# Nanobody substitutions against a Brevibacillus panacihumi GerAC-like protein

The target is the spore germination GerAC-like C-terminal domain-containing protein of Brevibacillus panacihumi.

Target sequence: MKDRTYVLLSHKSKSKVSEEGIKLDLSLQLDVDEDPTEARFTPAKLKELESAVADTLKKDIEGQIKKLQILKVDPAGFGEKYRVARGGELQADEWLDDLFPAMPVQVTIKIRIEKTGMLS

Starting nanobody, numbered sequentially along the chain: EVQLVESGGGLVQPGGSLRLSCTASGMIFDIELMGWYRQAPGNQRELAATIFSTNKILYADSVKGRFTISRDKNTVYLQMNSLKPEDTAVYYCHLIRLTRSYRLRSYWGQGTQVTVSS

Folding the sequences together gives this model.
Amino acid sequence: MKDRTYVLLSHKSKSKVSEEGIKLDLSLQLDVDEDPTEARFTPAKLKELESAVADTLKKDIEGQIKKLQILKVDPAGFGEKYRVARGGELQADEWLDDLFPAMPVQVTIKIRIEKTGMLS
Amino acid sequence: EVQLVESGGGLVQPGGSLRLSCTASGMIFDIELMGWYRQAPGNQRELAATIFSTNKILYADSVKGRFTISRDKNTVYLQMNSLKPEDTAVYYCHLIRLTRSYRLRSYWGQGTQVTVSS
């Protein structure tokens, strides 16, 4: 299990690959493991935390894909999605050498943090 | 394993200043926030200041303009100016990290006493 793969497999995700680029949508529902003696999160603090987590994950995932583009390897199989979307043939060297390294990448992360009632 | 090491509390006259610091031990990645809560005797622990990984900052209304939070890597600082007797409390360092299992883990320091007396 690689950390990047573990992240994608453990959560709901959608991907589309087209001439416009690689679009990844990731939705996570998280809980917080809190000491029951601590103060409850305010709505404002919780919203800022969701935004911070989303930004952290977005940067990490975009960075990992950029590394793959530089290395010209495609273990996630983006090329197959591109081939299916355009409806034609796609040579491996056309994808790995020319298209994938130049592909724009857009990652959208939606975070929902649930307070599970660990804090009474 | 995360441990928080706090320093900088003490006794000060009204109008004085103190600077708290808190360092998260070890090589800690994916810190989503660091900050400070405080608890006066007989009260619930309340937020004083938090700085998020996005550099957004939240202050309690009661400390805005007098307290300044900042962060350098794994260390968070709280500069407390124009201290008032009502700022007397135990101040707790607080940290949240995102684990690789996508859980948010909350960590607390042991607390440091700040006493403001005339």

All structures and outcomes here are computed predictions, not laboratory measurements.

## p.Leu104Phe/p.Arg105Tyr

In the binder's CDR3, Leu104 rests against target Val32, Leu49 and Ile113, with backbone hydrogen bonds to target Asp31 and Asp33. Binder Arg105 forms a salt bridge with that Asp33. For this binder, the pair is predicted to hinder binding severely. No reliable pose emerges. Crowding by phenylalanine or loss of the charge could each contribute.

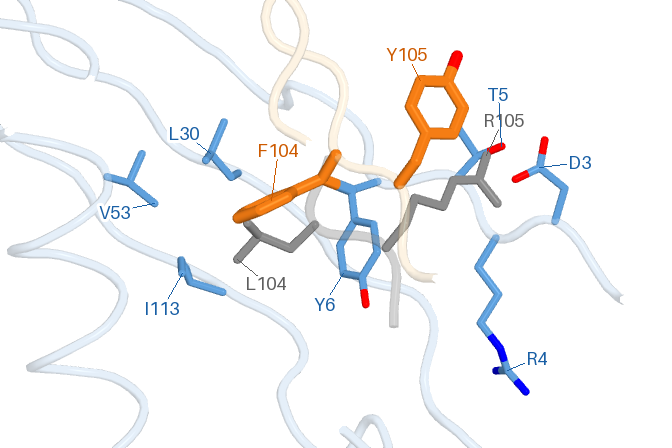
Binder p.Leu104Phe/p.Arg105Tyr, with old side chains gray, new ones orange and target residues, including Leu30, Val53 and Ile113, blue. The close-ups each come from a single predicted structure, whose polar contacts are dashed; only those that persist from model to model count as bonds in the text.

## p.Glu32Arg/p.Arg103Asp

Binder Glu32, in CDR1, lies against target Leu49 and Val53 and hydrogen-bonds to Thr56. Binder Arg103 pairs with target Asp31. My guess from the prediction is that these substitutions greatly weaken binding. The nanobody has no dependable placement. Asp103 may repel its former partner, though the two charge reversals cannot be judged separately.

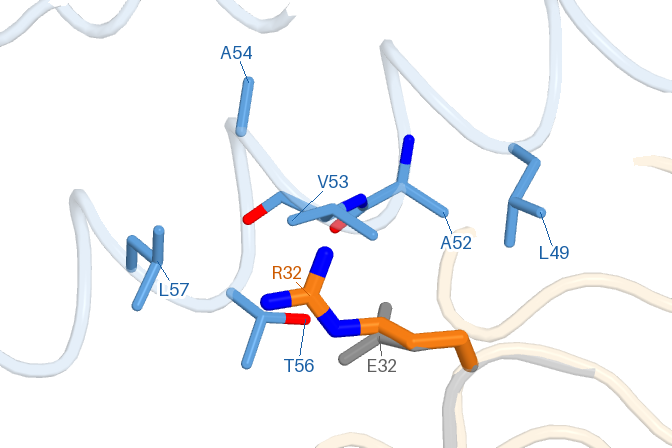
Binder p.Glu32Arg, overlaid on the baseline pose near target Leu49, Val53 and Thr56.

## p.Glu32Tyr/p.Arg105Lys

These replace binder Glu32, beside target Leu49, Val53 and Thr56, and binder Arg105, the partner of target Asp33. Binding-wise, the variant is predicted to be badly impaired. Its pose is uncertain. Lysine keeps the charge, so the ring's bulk or altered salt-bridge geometry may be responsible.

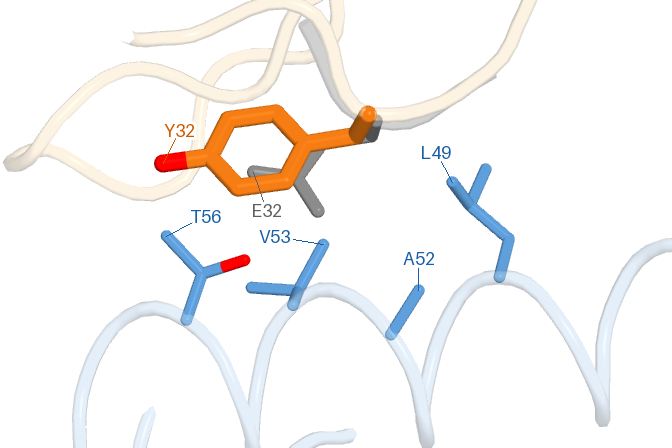
Binder p.Glu32Tyr, overlaid on the baseline pose near target Leu49, Val53 and Thr56.

## p.Tyr102Met

Binder Tyr102, in CDR3, sits against target Val7, Leu28, Leu30 and Leu57. For this binder, methionine is expected to hinder binding sharply. The complex cannot be modelled with confidence. Hydrophobicity alone is apparently insufficient, and a flexible, unbranched chain may fit this patch poorly.

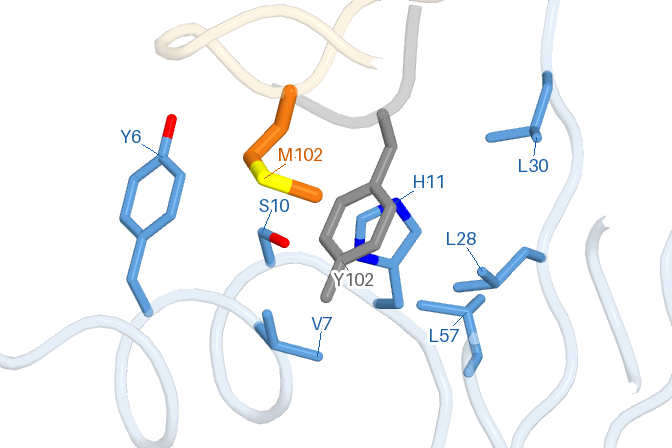
Binder p.Tyr102Met, overlaid on the baseline pose near target Val7, Leu28, Leu30 and Leu57.

## p.Lys56Val/p.Ser106Tyr

Binder Lys56, in CDR2, touches target Glu48, while binder Ser106 makes a backbone hydrogen bond with target Asp33. My guess from the model is that the pair weakens binding considerably. No trustworthy pose remains. Valine removes a positive charge beside an acid, and tyrosine might disturb the backbone pairing.

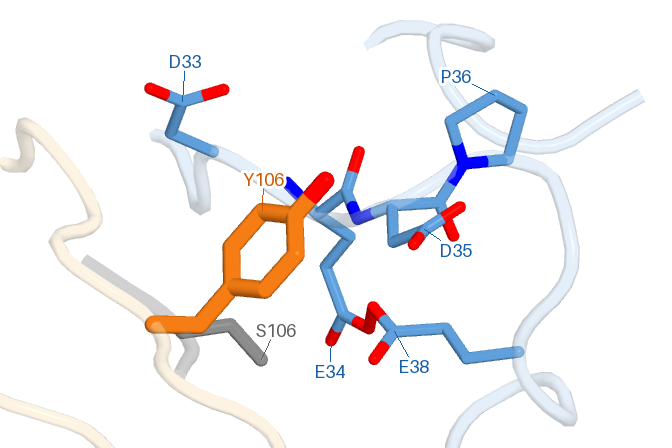
Binder p.Ser106Tyr, overlaid on the baseline pose near target Asp33, Asp35 and Glu38.

## p.Ser53Thr/p.Ile96Thr

Binder Ser53, in CDR2, only grazes target Ala52 and Thr56. Binder Ile96, in CDR3, nestles against target Phe41 and Leu49. Binding-wise, the variant is modelled as heavily impaired. Its placement is unreliable. A smaller, polar side chain against that hydrophobic pair is the likelier cause, although neither substitution is isolated.

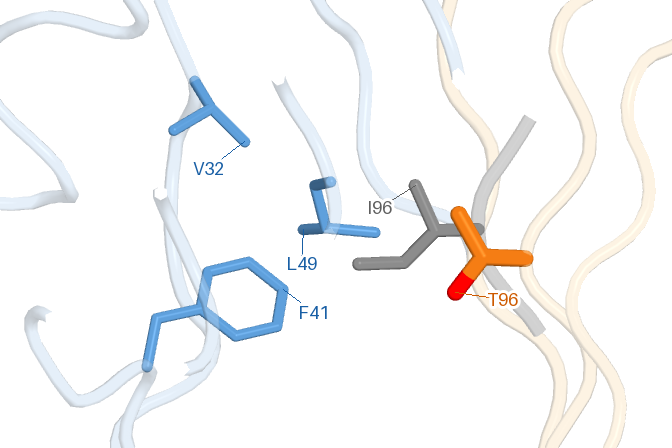
Binder p.Ile96Thr with target Val32, Phe41 and Leu49.

## p.Glu32Lys

Binder Glu32 contacts Leu49, Val53 and Thr56 along a target helix. For this binder, lysine is predicted to help binding, and this design becomes the baseline.

Lys32 keeps those contacts, including the Thr56 hydrogen bond, and adds target Ala52. Its long aliphatic stem probably suits the helix face while its tip remains polar. Elsewhere, binder Tyr102 leaves target Val7 and Leu30 and gains Arg4, binder Leu104 gains target Leu30, and binder Phe52 loses target Ala52.

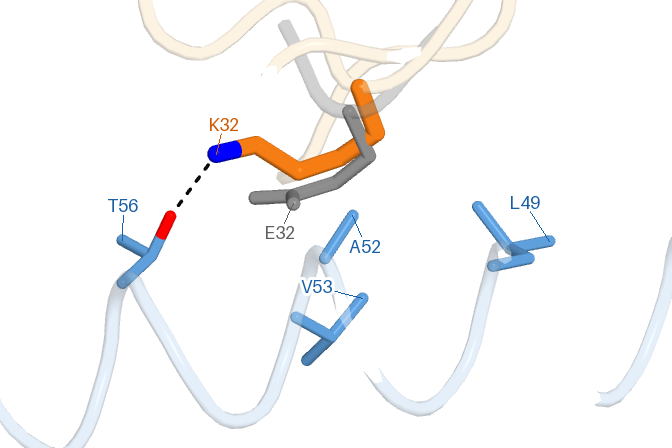
Binder p.Glu32Lys with target Leu49, Ala52, Val53 and Thr56.

## p.Leu58Asn/p.Tyr102Gln

Binder Leu58, in CDR2, covers target Ala44 and Lys45. Binder Tyr102 now lies against target Arg4, Leu8 and Leu57, and hydrogen-bonds to the arginine. My guess from the prediction is that the pair weakens binding drastically. No convincing pose appears. Both substitutions put polar amides against largely nonpolar surfaces, which may explain the loss.

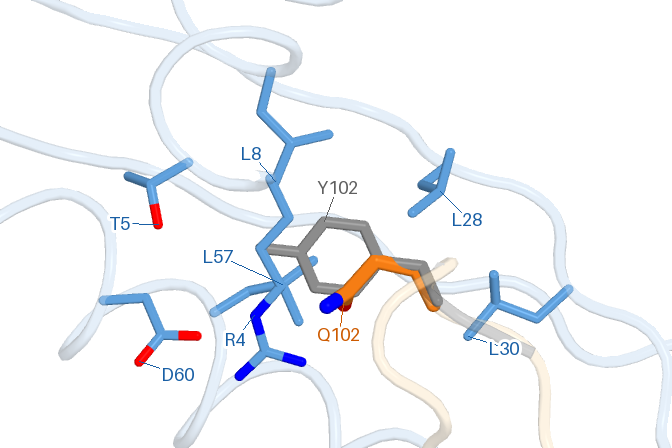
Binder p.Tyr102Gln, overlaid on the baseline pose near target Arg4, Leu8 and Leu57.

## p.Leu98Phe/p.Arg105Leu

In CDR3, binder Leu98 touches target Val53, and binder Arg105 bridges to target Asp33. Binding-wise, the variant is predicted to be impaired. Phe98 reaches target Leu30 and Leu57 as well as Val53, but Leu105 makes no lasting contact. The lost salt bridge may outweigh the extra packing, or the ring may itself fit imperfectly.

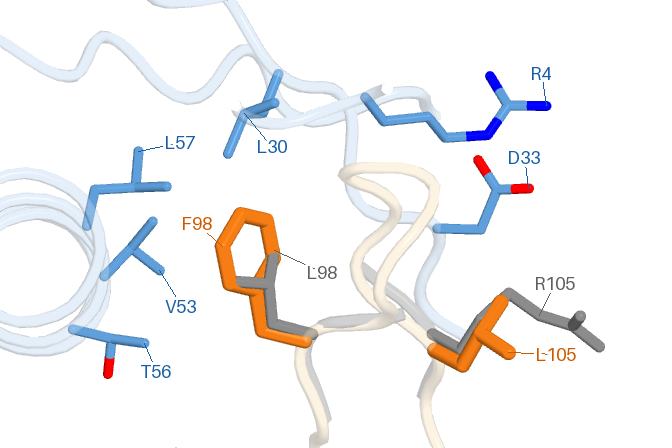
Binder p.Leu98Phe/p.Arg105Leu with target Leu30, Asp33, Val53 and Leu57.

## p.Phe52His/p.Thr99Tyr

Binder Phe52, in CDR2, spans target Lys45, Glu48 and Leu49. Binder Thr99, in CDR3, hydrogen-bonds through its backbone to target Arg4. For this binder, the pair is computed to hinder binding severely. The pose becomes doubtful. Histidine may cover the helix less well, or tyrosine may reshape the loop.

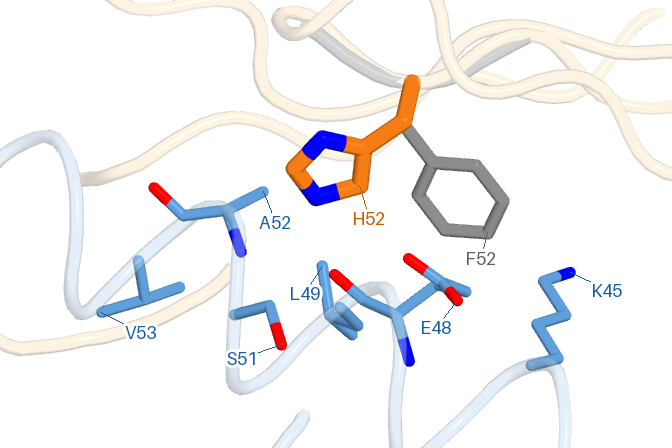
Binder p.Phe52His, overlaid on the baseline pose near target Lys45, Glu48 and Leu49.

## p.Lys56Gly/p.Tyr102Ala

Binder Lys56 meets target Glu48, and binder Tyr102 meets target Arg4, Leu8 and Leu57. My guess from the model is that these substitutions greatly weaken binding. The nanobody finds no secure position. Both strip away contacting side chains, probably leaving too little to fill the interface.

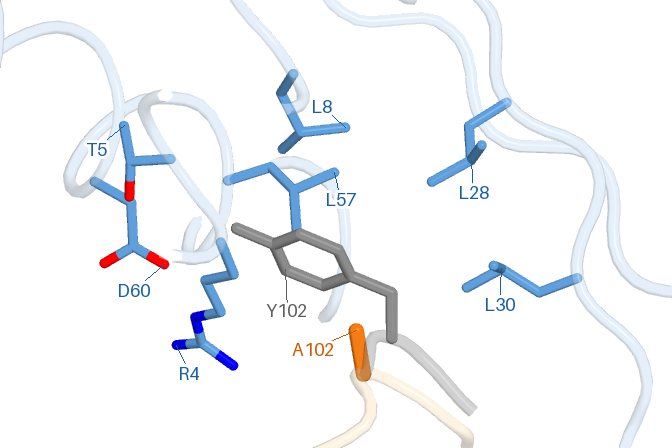
Binder p.Tyr102Ala, overlaid on the baseline pose near target Arg4, Leu8 and Leu57.

## p.Asp30Gln

Binder Asp30, in CDR1, forms a salt bridge with target Arg4. Binding-wise, the glutamine variant is expected to be severely impaired. No credible pose survives. Glutamine can hydrogen-bond but is longer and uncharged, so this lone substitution suggests that the charge pair is an important anchor.

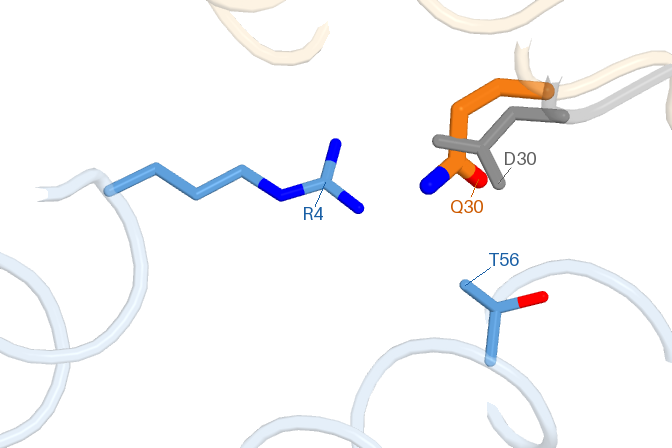
Binder p.Asp30Gln, overlaid on the baseline pose near target Arg4 and Thr56.

## p.Leu33Asp/p.Tyr102Leu

Binder Leu33, in CDR1, only brushes target Lys45 and Leu49. Binder Tyr102 contacts target Arg4, Leu8 and Leu57. For this binder, the pair is predicted to help binding, and both substitutions join Lys32 in the baseline.

Binder Asp33 forms a salt bridge with target Lys45. Leu102 keeps tyrosine's packing partners but gives up the Arg4 hydrogen bond. The new charge pair plausibly drives the gain, though it is not tested alone. Position 102 apparently needs no ring here, and branched leucine may fit where methionine does not.

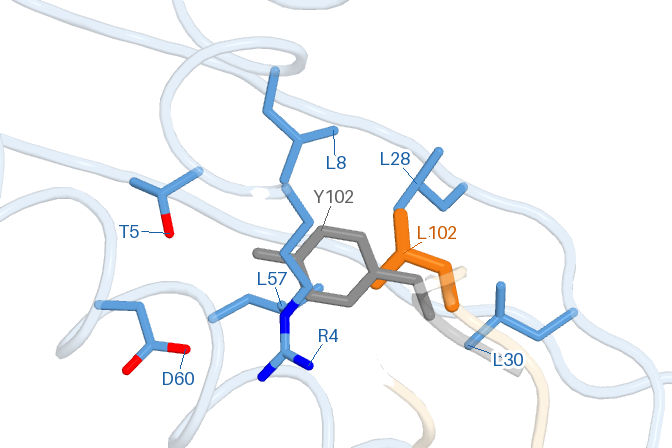
Binder p.Tyr102Leu with target Arg4, Leu8 and Leu57.

## p.Leu104Val

Binder Leu104 sits against target Leu30, Val32 and Ile113, with backbone hydrogen bonds to target Asp31 and Asp33. My guess from the prediction is that valine leaves binding essentially unchanged, and the baseline keeps leucine. Val104 loses Ile113 but holds the other contacts, so a slightly smaller aliphatic group seems sufficient.

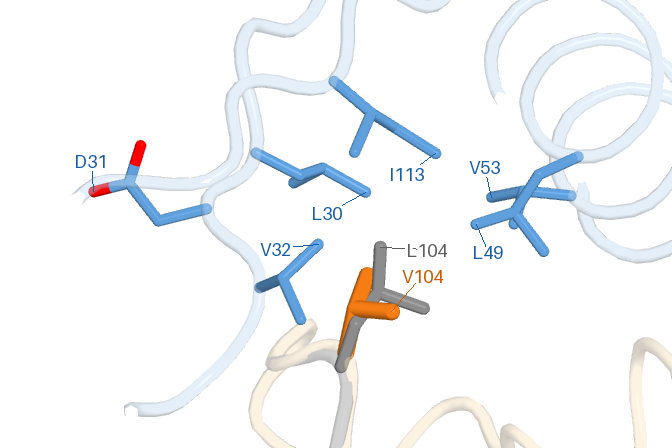
Binder p.Leu104Val with target Leu30, Val32 and Ile113.

## p.Lys32Gln/p.Asn55Gly

Binder Lys32 lies along target Leu49, Ala52 and Val53 and hydrogen-bonds to Thr56. Binder Asn55, in CDR2, has no persistent target contact. Binding-wise, the variant is predicted to be improved, and it becomes the baseline.

Gln32 retains lysine's contacts and adds a hydrogen bond to the backbone of target Val53. Gly55 stays clear of the target but might ease the CDR2 turn, so either substitution could contribute. Binder Phe52 regains target Ala52, and framework Arg45 and Trp108 gain packing and a hydrogen bond, respectively, with target Glu38. Meanwhile, binder Leu102 loses target Leu8, and Leu104 loses its backbone bonds.

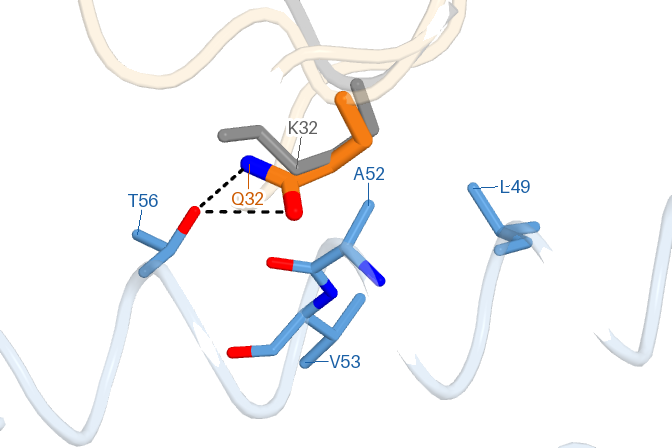
Binder p.Lys32Gln with target Leu49, Ala52, Val53 and Thr56.

## p.Leu104Lys

Binder Leu104 now rests against target Leu30, Asp31, Val32 and Ile113. For this binder, lysine is expected to hinder binding severely. The model offers no reliable pose. Despite the nearby aspartate, burying a charge in this mostly hydrophobic site is probably costly.

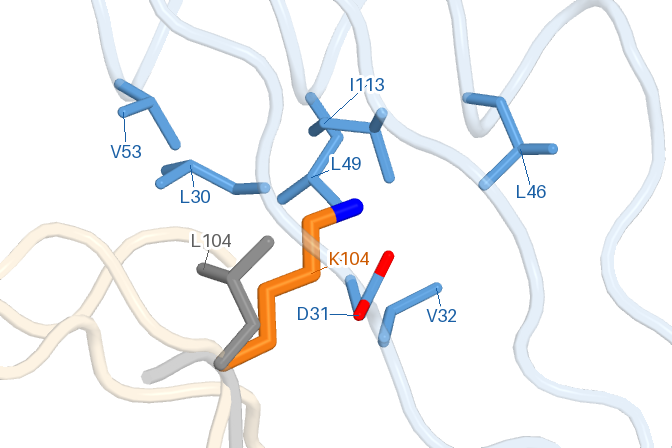
Binder p.Leu104Lys, overlaid on the baseline pose near target Leu30, Val32 and Ile113.

## The final design and what the predictions favor

The best design carries p.Glu32Gln/p.Leu33Asp/p.Asn55Gly/p.Tyr102Leu. It is predicted to bind far better than the starting nanobody, with a confidently modelled interface.

Final sequence: EVQLVESGGGLVQPGGSLRLSCTASGMIFDIQDMGWYRQAPGNQRELAATIFSTGKILYADSVKGRFTISRDKNTVYLQMNSLKPEDTAVYYCHLIRLTRSLRLRSYWGQGTQVTVSS

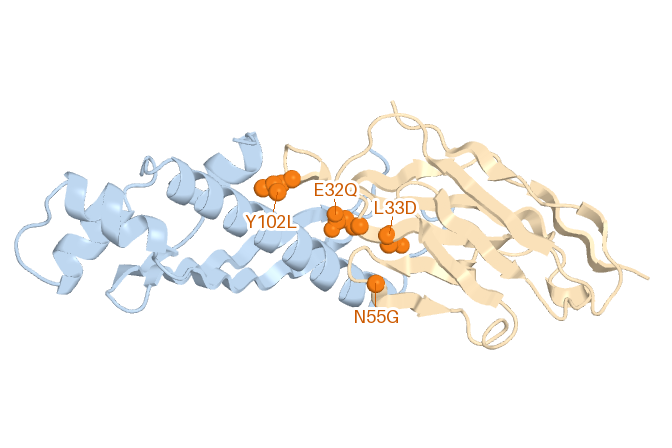
The whole final complex, with the target pale blue, the binder pale orange and side chains that differ from the start as orange spheres.

The predictions favor a hydrophobic core. Binder Phe52 and Leu58 cover the target helix around Lys45 and Glu48, Ile96 meets target Phe41 and Leu49, and Leu98 and Leu102 meet target Leu57. Binder position 104 suits leucine or valine against target Leu30 and Val32.

Around that core, they favor acids facing the target's basic residues: binder Asp30 for target Lys2 and Arg4, and binder Asp33 for target Lys45, which also hydrogen-bonds to binder Tyr37 and His94. Binder position 32 suits a slender, polar-tipped side chain, such as glutamine or lysine, that lies along the helix and reaches target Thr56.

The clearest substitutions to avoid are glutamine at binder position 30, methionine at 102 and lysine at 104, each predicted to be very damaging alone. Evidence from pairs also cautions against making the hydrophobic core polar or replacing binder Lys56, Arg103 or Arg105, although neither arginine appears among the final design's contacts.